The target is DNA sulfur modification protein DndE from Burkholderiales.

Target sequence: MLPKRLKISKSASDTLRVLKGRTGLTPNLVCRMALLLSLEEGAGGGSRRIDEFGSEFNAPTLFGEFGFVFEGLLRQVHGRLDAKDVPLIVASHIDSGLERLRKSRSLLELTQHSGLLAA

Starting nanobody, numbered sequentially along its chain: QVQLVESGGGLVQAGGSLRLSCAASGFRLGFATMAWFRRAPGKEREFVAAIRVIDDKTYYTDSVKGRFTISRDHAKNTVSLQMNSLRPEDTAVYYCARSPYLSLSPEAEDYQYWGQGTRVTVSA

Predicted complex (target, then binder):
């Protein structure tokens, strides 16, 4: 089960602010793409230990209609998960995906044109 | 290509110390559980220690608790096993393993990737 509320790292919040300024994309949409990109890499994606000093999101607003998809992907990548670990795992994947988005013009262009972000 | 390569094994006298290292290539340690297992001559592989990379939580088999320390280095993409107060019964081939599960599992079947092993011999 996805958490009701999710805190992200300070670095993630700063990245979201920069990307919104550059592209106009809302934090919710960018986080969804970041999470998708990171889960696509699976459990072996690079992630640093993160803090929890960034923004807090209401989870239904953050995930929109895609909650079941992200929950399924999390289970596919990590297998059995304790509910208490899910917030840290999700925030860590978002952090990793945001690093990719910040550093890749082509991924940002895809994010701007993707129908997946319209919901 | 995903590879795990162990190093640091050797011959040591009882009471001595060794530090094993496991280098990961072809992937980042990421969100995985990393573990050390060992196989003594004529015996089955047994769990030694595990570390959950995302938050560095650890779990040790009882016989090594207080003597062995598992750790990781994100910058070097490595996991290490510091082995102190070594005993002859610690003689084994030591294997590094990786699992996507976050349960710190002592079960070998939960690990997908394995190194080739490094031999540790502890003489009396």
């Amino acid at each position: 089960m996805l958490p009701k509320r999710l805190k992200i790292s300070k670095s993630a919040s700063d990245t979201l602010r920069v990307l919104k300024g550059r592209t106009g994309l809302t934090p919710n949409l960018v986080c969804r793409m970041a999470l998708l990109l990171s889960l696509e890499e699976g459990a072996g994606g690079g992630s640093r230990r993160i803090d929890e000093f960034g923004s807090e999101f209401n989870a239904p607003t953050l995930f929109g209609e895609f909650g079941f998809v992200f929950e399924g992907l999390l289970r596919q990548v990590h297998g059995r998960l304790d509910a208490k670990d899910v917030p840290l795992i999700v925030a860590s994947h978002i952090d990793s995906g945001l690093e990719r988005l910040r550093k890749s013009r082509s991924l940002l262009e895809l994010t701007q044109h993707s129908g997946l972000l319209a919901a | 290509q995903v590879q795990l390569v162990e190093s640091g094994g050797g011959l040591v006298q009882a009471g001595g110390s060794l530090r094993l290292s496991c280098a990961a290539s072809g992937f980042r340690l990421g969100f995985a559980t990393m573990a050390w297992f060992r196989r003594a001559p004529g015996k089955e592989r047994e769990f030694v220690a595990a570390i959950r990379v995302i938050d560095d939580k650890t779990y040790y088999t009882d016989s090594v608790k207080g003597r062995f320390t598992i750790s990781r280095d994100h910058a070097k993409n490595t996991v290490s096993l510091q082995m102190n107060s070594l005993r002859p019964e610690d003689t084994a081939v030591y294997y590094c393993a990786r699992s996507p599960y976050l349960s710190l599992s002592p079960e070998a079947e939960d690990y997908q990737y394995w190194g080739q092993g490094t031999r540790v011999t502890v003489s009396a």

All structures and binding effects described here come from computation, not measurement.

Q: What happens when the binder takes Arg28→Thr in CDR1 and Pro100→Lys in CDR3?

A: The pair is predicted to impair binding severely. In the starting design, Arg28 makes a backbone-to-backbone hydrogen bond with target Gly44 and rests against Gly46, while the binder's Pro100 grazes target Ala43, Val77 and His78. The variant cannot be placed reliably on the target, and the blame cannot be divided between the swaps. The starting design remains the parent, the best design so far, on which the next step builds.

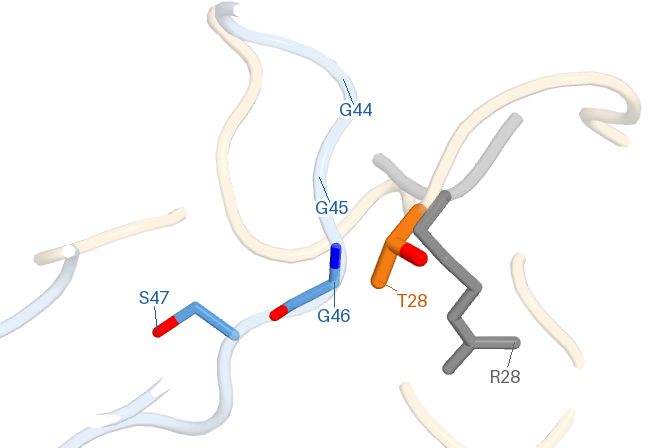
Arg28→Thr laid onto the parent's pose, with the old side chain gray, the new one orange, and target Gly44, Gly45, Gly46 and Ser47 blue. These views use one predicted model apiece and draw its polar contacts as dashes; the discussion ignores those that don't recur across predictions.

Q: How do the neighboring CDR3 swaps Tyr101→Phe and Leu102→Asn fare?

A: Predicted affinity is far lower. The parent's Tyr101 lies against target His78 and Gly79, and its Leu102 against target Leu81 and Ile89; the variant has no dependable binding position. Putting a polar amide against two hydrophobic side chains is plausibly costly, but the lost tyrosine hydroxyl may matter too. Neither swap is kept.

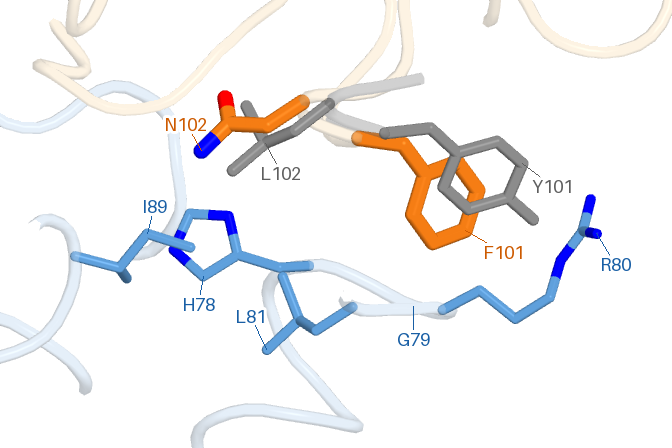
Tyr101→Phe and Leu102→Asn on the parent's pose, with target His78, Gly79, Arg80, Leu81 and Ile89.

Q: What about Val53→Thr in CDR2 with Asp110→Glu in CDR3?

A: This step is expected to enhance affinity. Neither original residue touches the target consistently. Thr53, which trades a methyl for a hydroxyl, now brushes target Ser47, while the longer Glu110 still has no steady partner. Elsewhere, binder Arg98 gains a hydrogen bond to the backbone of target Ala43, so the benefit may be indirect. Neither swap can be credited alone, and both enter the new parent.

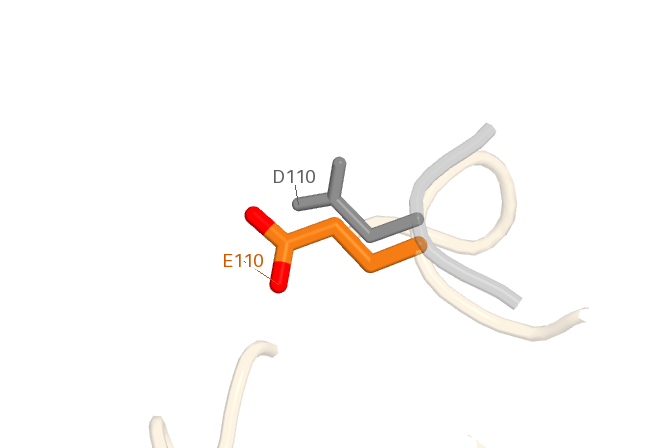
Asp110→Glu, with no target residue near enough to draw.

Q: What does Pro100→Lys do on its own in this parent?

A: It is expected to reduce affinity sharply. Here the binder's Pro100 makes a backbone hydrogen bond to target His78, and with lysine no convincing complex forms. Proline restricts the backbone, so it may be holding CDR3 in a shape that this parent depends on. The swap is dropped.

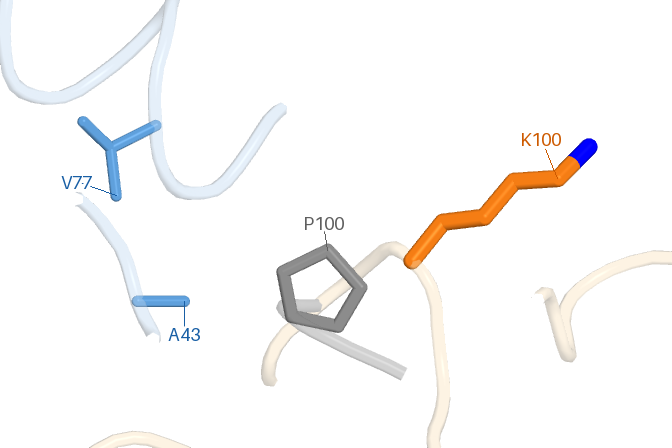
Pro100→Lys on the parent's pose, beside target Ala43 and Val77.

Q: How does the binder respond to Gly30→His in CDR1 and Tyr101→Trp in CDR3?

A: Predicted affinity falls steeply, and the parent stands. Its Gly30 skims the target from Ala43 through Gly46, and its Tyr101 leans on target His78 and Gly79. Both swaps add bulk close to the target, and the variant's placement becomes uncertain. Crowding is a reasonable guess, though it could arise at either position.

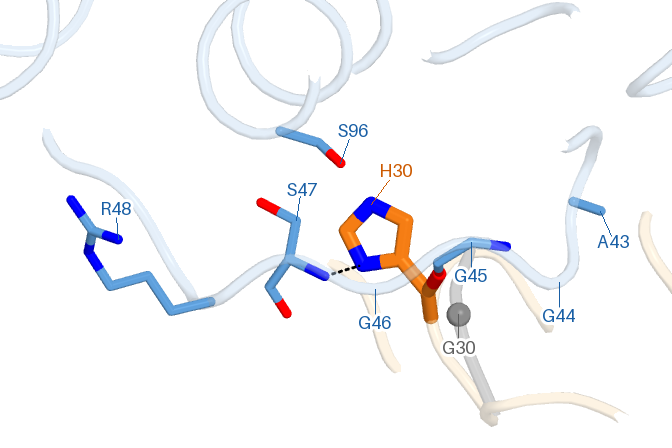
Gly30→His, with the target stretch from Ala43 to Arg48 and target Ser96.

Q: What is the effect of Glu107→Ser in CDR3?

A: Predicted affinity is essentially unchanged. Neither glutamate nor serine holds a lasting contact with the target, which probably explains why removing a charge and shortening the side chain matters so little. The parent keeps Glu107.

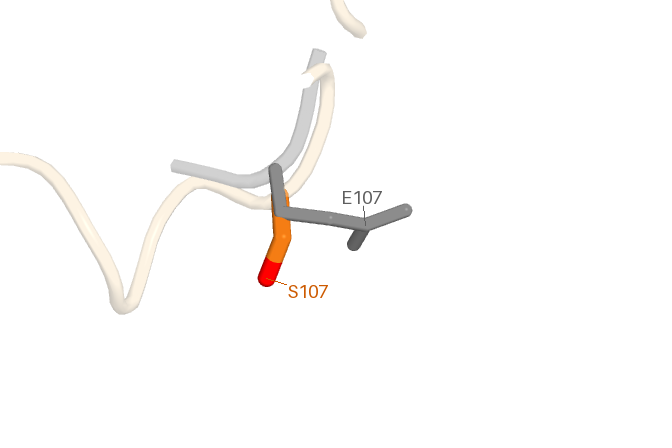
Glu107→Ser, with no target residue within drawing range.

Q: What comes of Asp55→Trp in CDR2?

A: The swap is predicted to impair binding greatly and is discarded. Binder Asp55 sits against Leu88 on a target helix, so a hydrophobic replacement might seem a natural match. Yet the tryptophan variant finds no reliable fit. The large indole may lack room, or the site may depend on aspartate's negative charge.

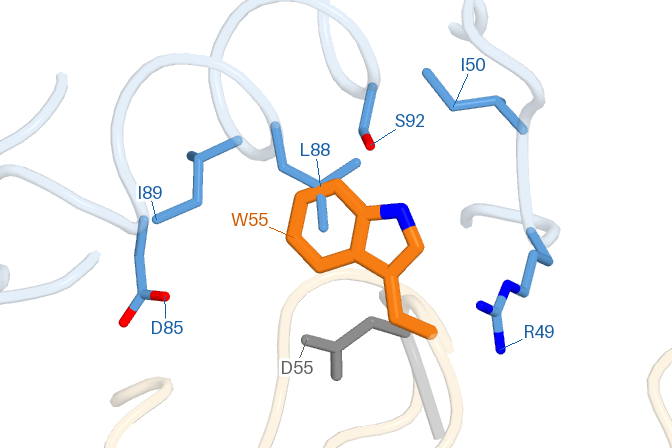
Asp55→Trp on the parent's pose, with target Arg49, Ile50, Asp85, Leu88, Ile89 and Ser92.

Q: And Arg52→Tyr, in the same loop?

A: Predicted affinity is much lower, so the arginine stays. Binder Arg52 forms a salt bridge with target Asp85, on the helix that also carries Leu88. Tyrosine can donate a hydrogen bond but offers no positive charge. Losing the charge pair is a likely reason why the variant has no well-defined place on the target.

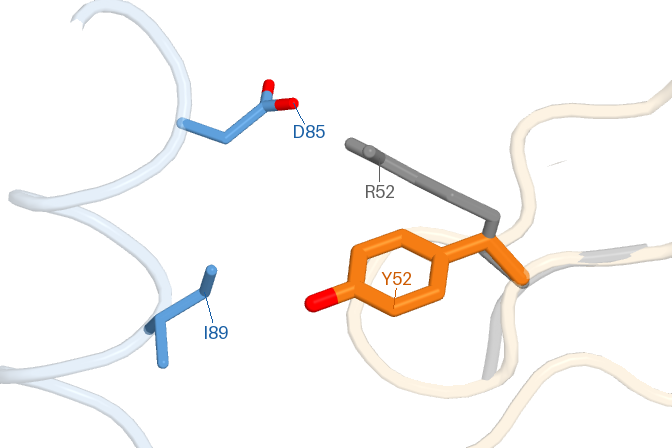
Arg52→Tyr on the parent's pose, near target Asp85 and Ile89.

Q: How does Arg28→Ile in CDR1 compare with the parent?

A: It is expected to reduce affinity heavily and is not kept. In this parent, Arg28 only brushes target Gly44, Gly45 and Gly46, yet isoleucine leaves the complex without a trustworthy structure. Such light contacts do not explain so large a loss. A long, flexible, charged side chain may simply suit this spot better than a hydrophobic one.

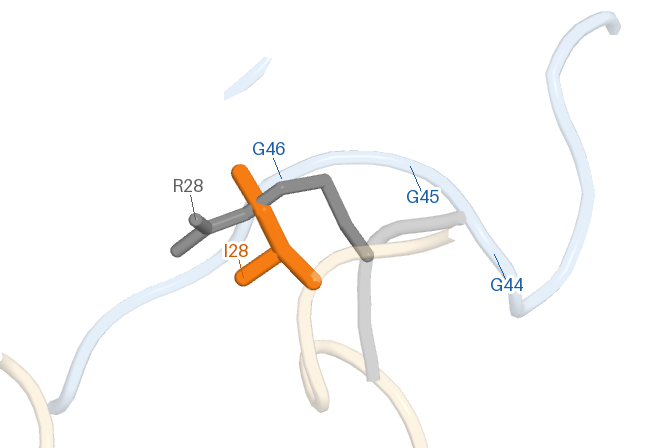
Arg28→Ile beside target Gly44, Gly45 and Gly46.

Q: What follows from Ala32→Asp in CDR1?

A: The swap is predicted to improve binding, and it joins the parent. Position 32 has no steady target contact before or after, but the interface shifts around it. Binder Arg28 regains its backbone hydrogen bond with target Gly44 and settles against Gly45, and binder Leu29 gains a backbone-to-backbone bond with target Ser47.

In exchange, the binder loses the hydrogen bonds from Phe31 and Arg98 to target Ala43, and from Pro100 to target His78. The aspartate may favor a different seating of CDR1 along the target's glycine-rich stretch, where the absence of side chains leaves the backbone easy to reach.

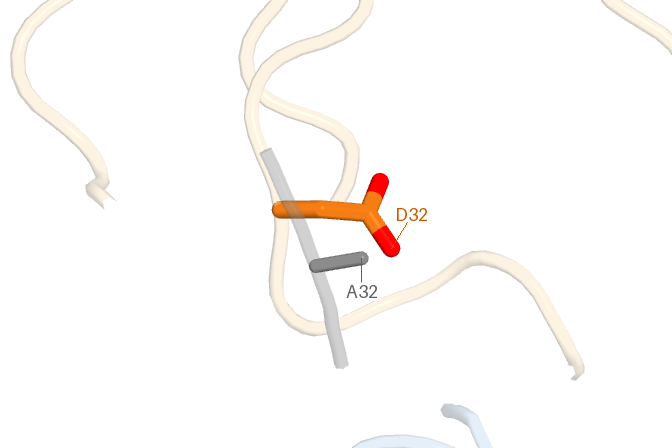
Ala32→Asp, with no target residue close enough to show.

Q: With Asp32 in place, what does Arg28→Leu do?

A: Predicted affinity drops far below the parent's. The binder's Arg28 bonds to the backbone of target Gly44 and lies against Gly45, whereas the leucine variant cannot be positioned with confidence. Leucine has the same backbone groups, so that hydrogen bond alone does not explain the result. Together with the isoleucine step, this suggests that arginine's charge or reach matters, and it is retained.

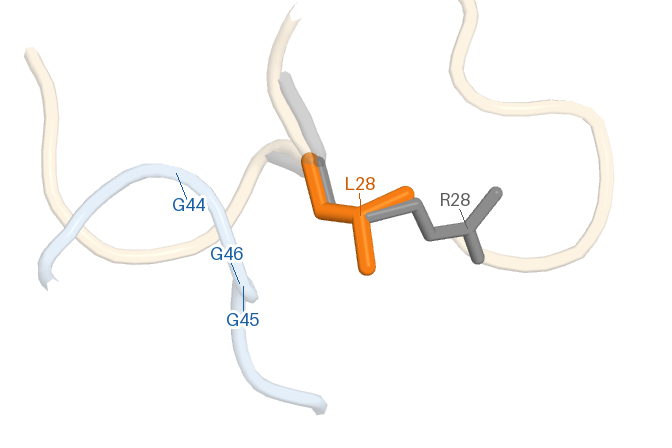
Arg28→Leu on the parent's pose, with target Gly44, Gly45 and Gly46.

Q: How does Pro100→Lys in CDR3 fare in the current parent?

A: This time predicted affinity is higher, and Lys100 is carried forward. Neither proline nor lysine now holds a steady target contact, so no direct interaction accounts for the gain. The only sequence difference from the earlier test of this swap alone is Asp32, whose arrival removed the bond between binder Pro100 and target His78. That may have freed the position to change. The same swap can have opposite effects in parents just one residue apart.

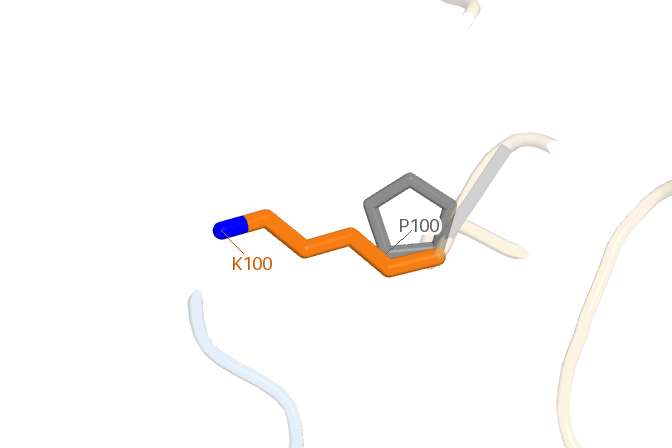
Pro100→Lys, with no target residue near enough to appear.

Q: What happens with Asp55→Asn in CDR2?

A: It is expected to reduce affinity, so Asp55 stays. Asparagine rests on target Leu88 just as aspartate does, and that contact does not distinguish them. Because the two are nearly the same size, the negative charge probably contributes, perhaps through longer-range attraction or by steadying the binder's own loop. Tryptophan also removed that charge.

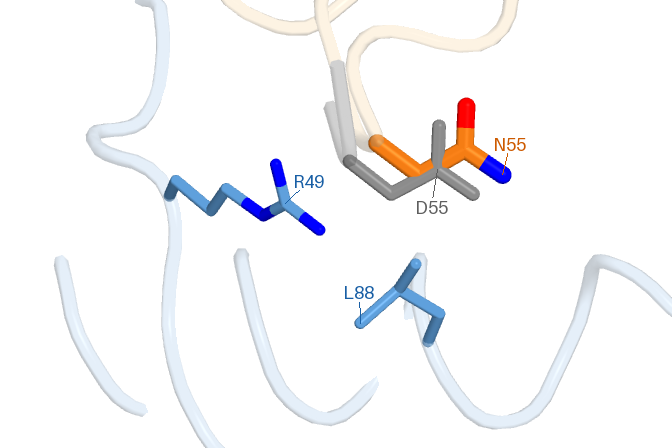
Asp55→Asn, with target Arg49 and Leu88.

Q: What about Gly30→Lys in CDR1 combined with Arg52→Leu in CDR2?

A: Together they are predicted to impair binding badly, and both are dropped. The parent's Gly30 lightly touches target Gly46 and Ser47. Its Arg52 pairs with target Asp85, despite lying near the like charge of target Lys84. The variant yields no credible complex. Leucine cannot form the salt bridge, which fits the earlier tyrosine result, but the lysine at position 30 may share the blame.

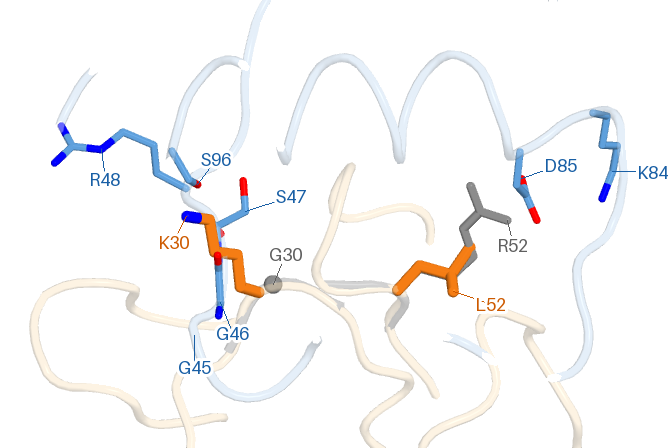
Arg52→Leu and Gly30→Lys on the parent's pose, with target residues including Gly46, Ser47, Lys84 and Asp85.

Q: How do Leu29→His and Phe31→His, both in CDR1, affect the design?

A: Predicted affinity is far lower, leaving the parent as it is. Binder Leu29 shares a backbone hydrogen bond with target Ser47. Binder Phe31 nestles among target Ala43, Gly46, Ser47, His78, Ile89, Ser92 and His93, linking the glycine-rich stretch with the helical surface. With both histidines, no clear binding mode emerges. A smaller, more polar ring may fill the phenylalanine's site poorly, although this step cannot separate the swaps.

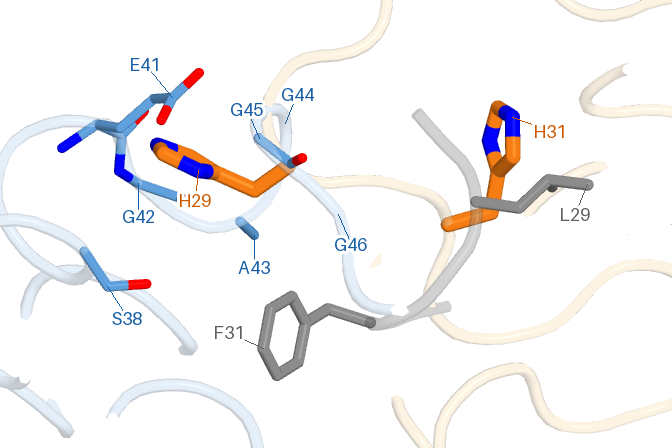
Phe31→His and Leu29→His on the parent's pose, with target Ser38 and the stretch from Glu41 to Gly46.

Q: What does Leu29→Thr do by itself?

A: It is expected to reduce affinity greatly and is set aside. The parent's Leu29 binds target Ser47 through its backbone, which threonine could do in principle, yet the variant has no reliable placement. The leucine side chain may support the shape of CDR1 in a way that a smaller, polar residue branched near the backbone cannot.

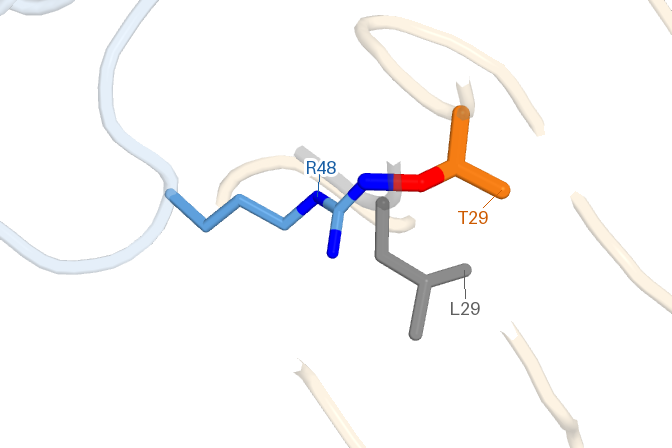
Leu29→Thr, with target Arg48.

Q: What is the result of Arg52→Lys in CDR2?

A: Predicted affinity is lower, though the loss is smaller than with tyrosine. Lysine keeps the salt bridge to target Asp85 and avoids the close approach to Lys84, but binder Phe31 loses its contact with target Ile89. Positive charge therefore seems to be only part of the requirement. Arginine's longer reach and broad guanidinium group may set a spacing that suits the rest of the interface, and it remains in the parent.

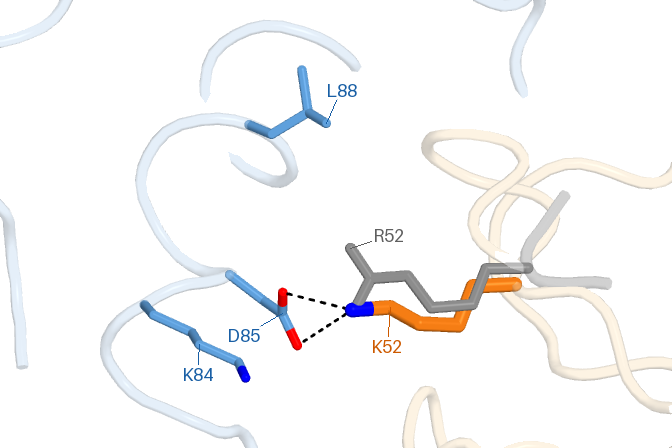
Arg52→Lys, with target Lys84, Asp85 and Leu88.

Q: How does Phe31→Asp in CDR1 turn out?

A: The swap is predicted to impair binding severely and is rejected. The parent's aromatic ring fits between the target's Ala43, Gly46 and Ser47 and its helical residues His78, Ile89, Ser92 and His93. The aspartate variant gives no dependable complex. It probably leaves much of that space empty while placing a charge where shedding water is costly.

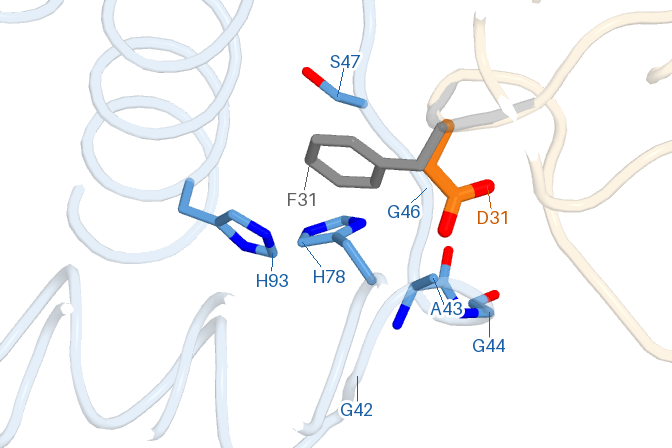
Phe31→Asp on the parent's pose, with target residues including Ala43, Gly46, Ser47, His78 and His93.

Q: Which design is best overall?

A: It carries Ala32→Asp, Val53→Thr, Pro100→Lys and Asp110→Glu. Its predicted affinity is far higher than the starting design's, and its interface is modelled with confidence. In this complex, binder Glu110 forms a salt bridge with target Arg80, a contact absent when that swap first came in.

Final sequence: QVQLVESGGGLVQAGGSLRLSCAASGFRLGFDTMAWFRRAPGKEREFVAAIRTIDDKTYYTDSVKGRFTISRDHAKNTVSLQMNSLRPEDTAVYYCARSKYLSLSPEAEEYQYWGQGTRVTVSA

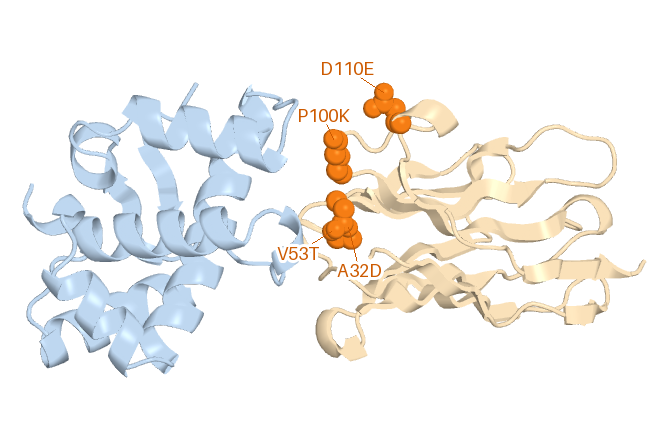
The whole final complex, with the target pale blue, the binder pale orange and the side chains that differ from the start as orange spheres.

Q: What does this target want from a binder?

A: The predictions favor a CDR1 that pairs its backbone with target Gly44 and Ser47, keeps Arg28 and Leu29, and sets the hydrophobic ring of Phe31 between that stretch and the helices. In CDR2, they favor Arg52 opposite target Asp85, and Asp55 over either a neutral amide or a bulky ring.

Other modelled contacts are never tested singly. Binder Ile54 and Leu102 supply hydrophobic side chains around target Ile89, binder Asp56 pairs with target Arg49, and framework His74 rests on target Ser47 and Arg48. The binder's Tyr101 and Glu110 both meet target Arg80.

On the binder, the predictions argue against aliphatic residues at 28, threonine at 29, an acid at 31 and loss of positive charge at 52. Enlarging Gly30 or altering Tyr101 and Leu102 also looks risky, though only paired swaps show this. The predicted gains come from positions with no steady target contact when they were changed: Thr53 and Glu110 as a pair, Asp32, and Lys100, which is favored only with Asp32 present.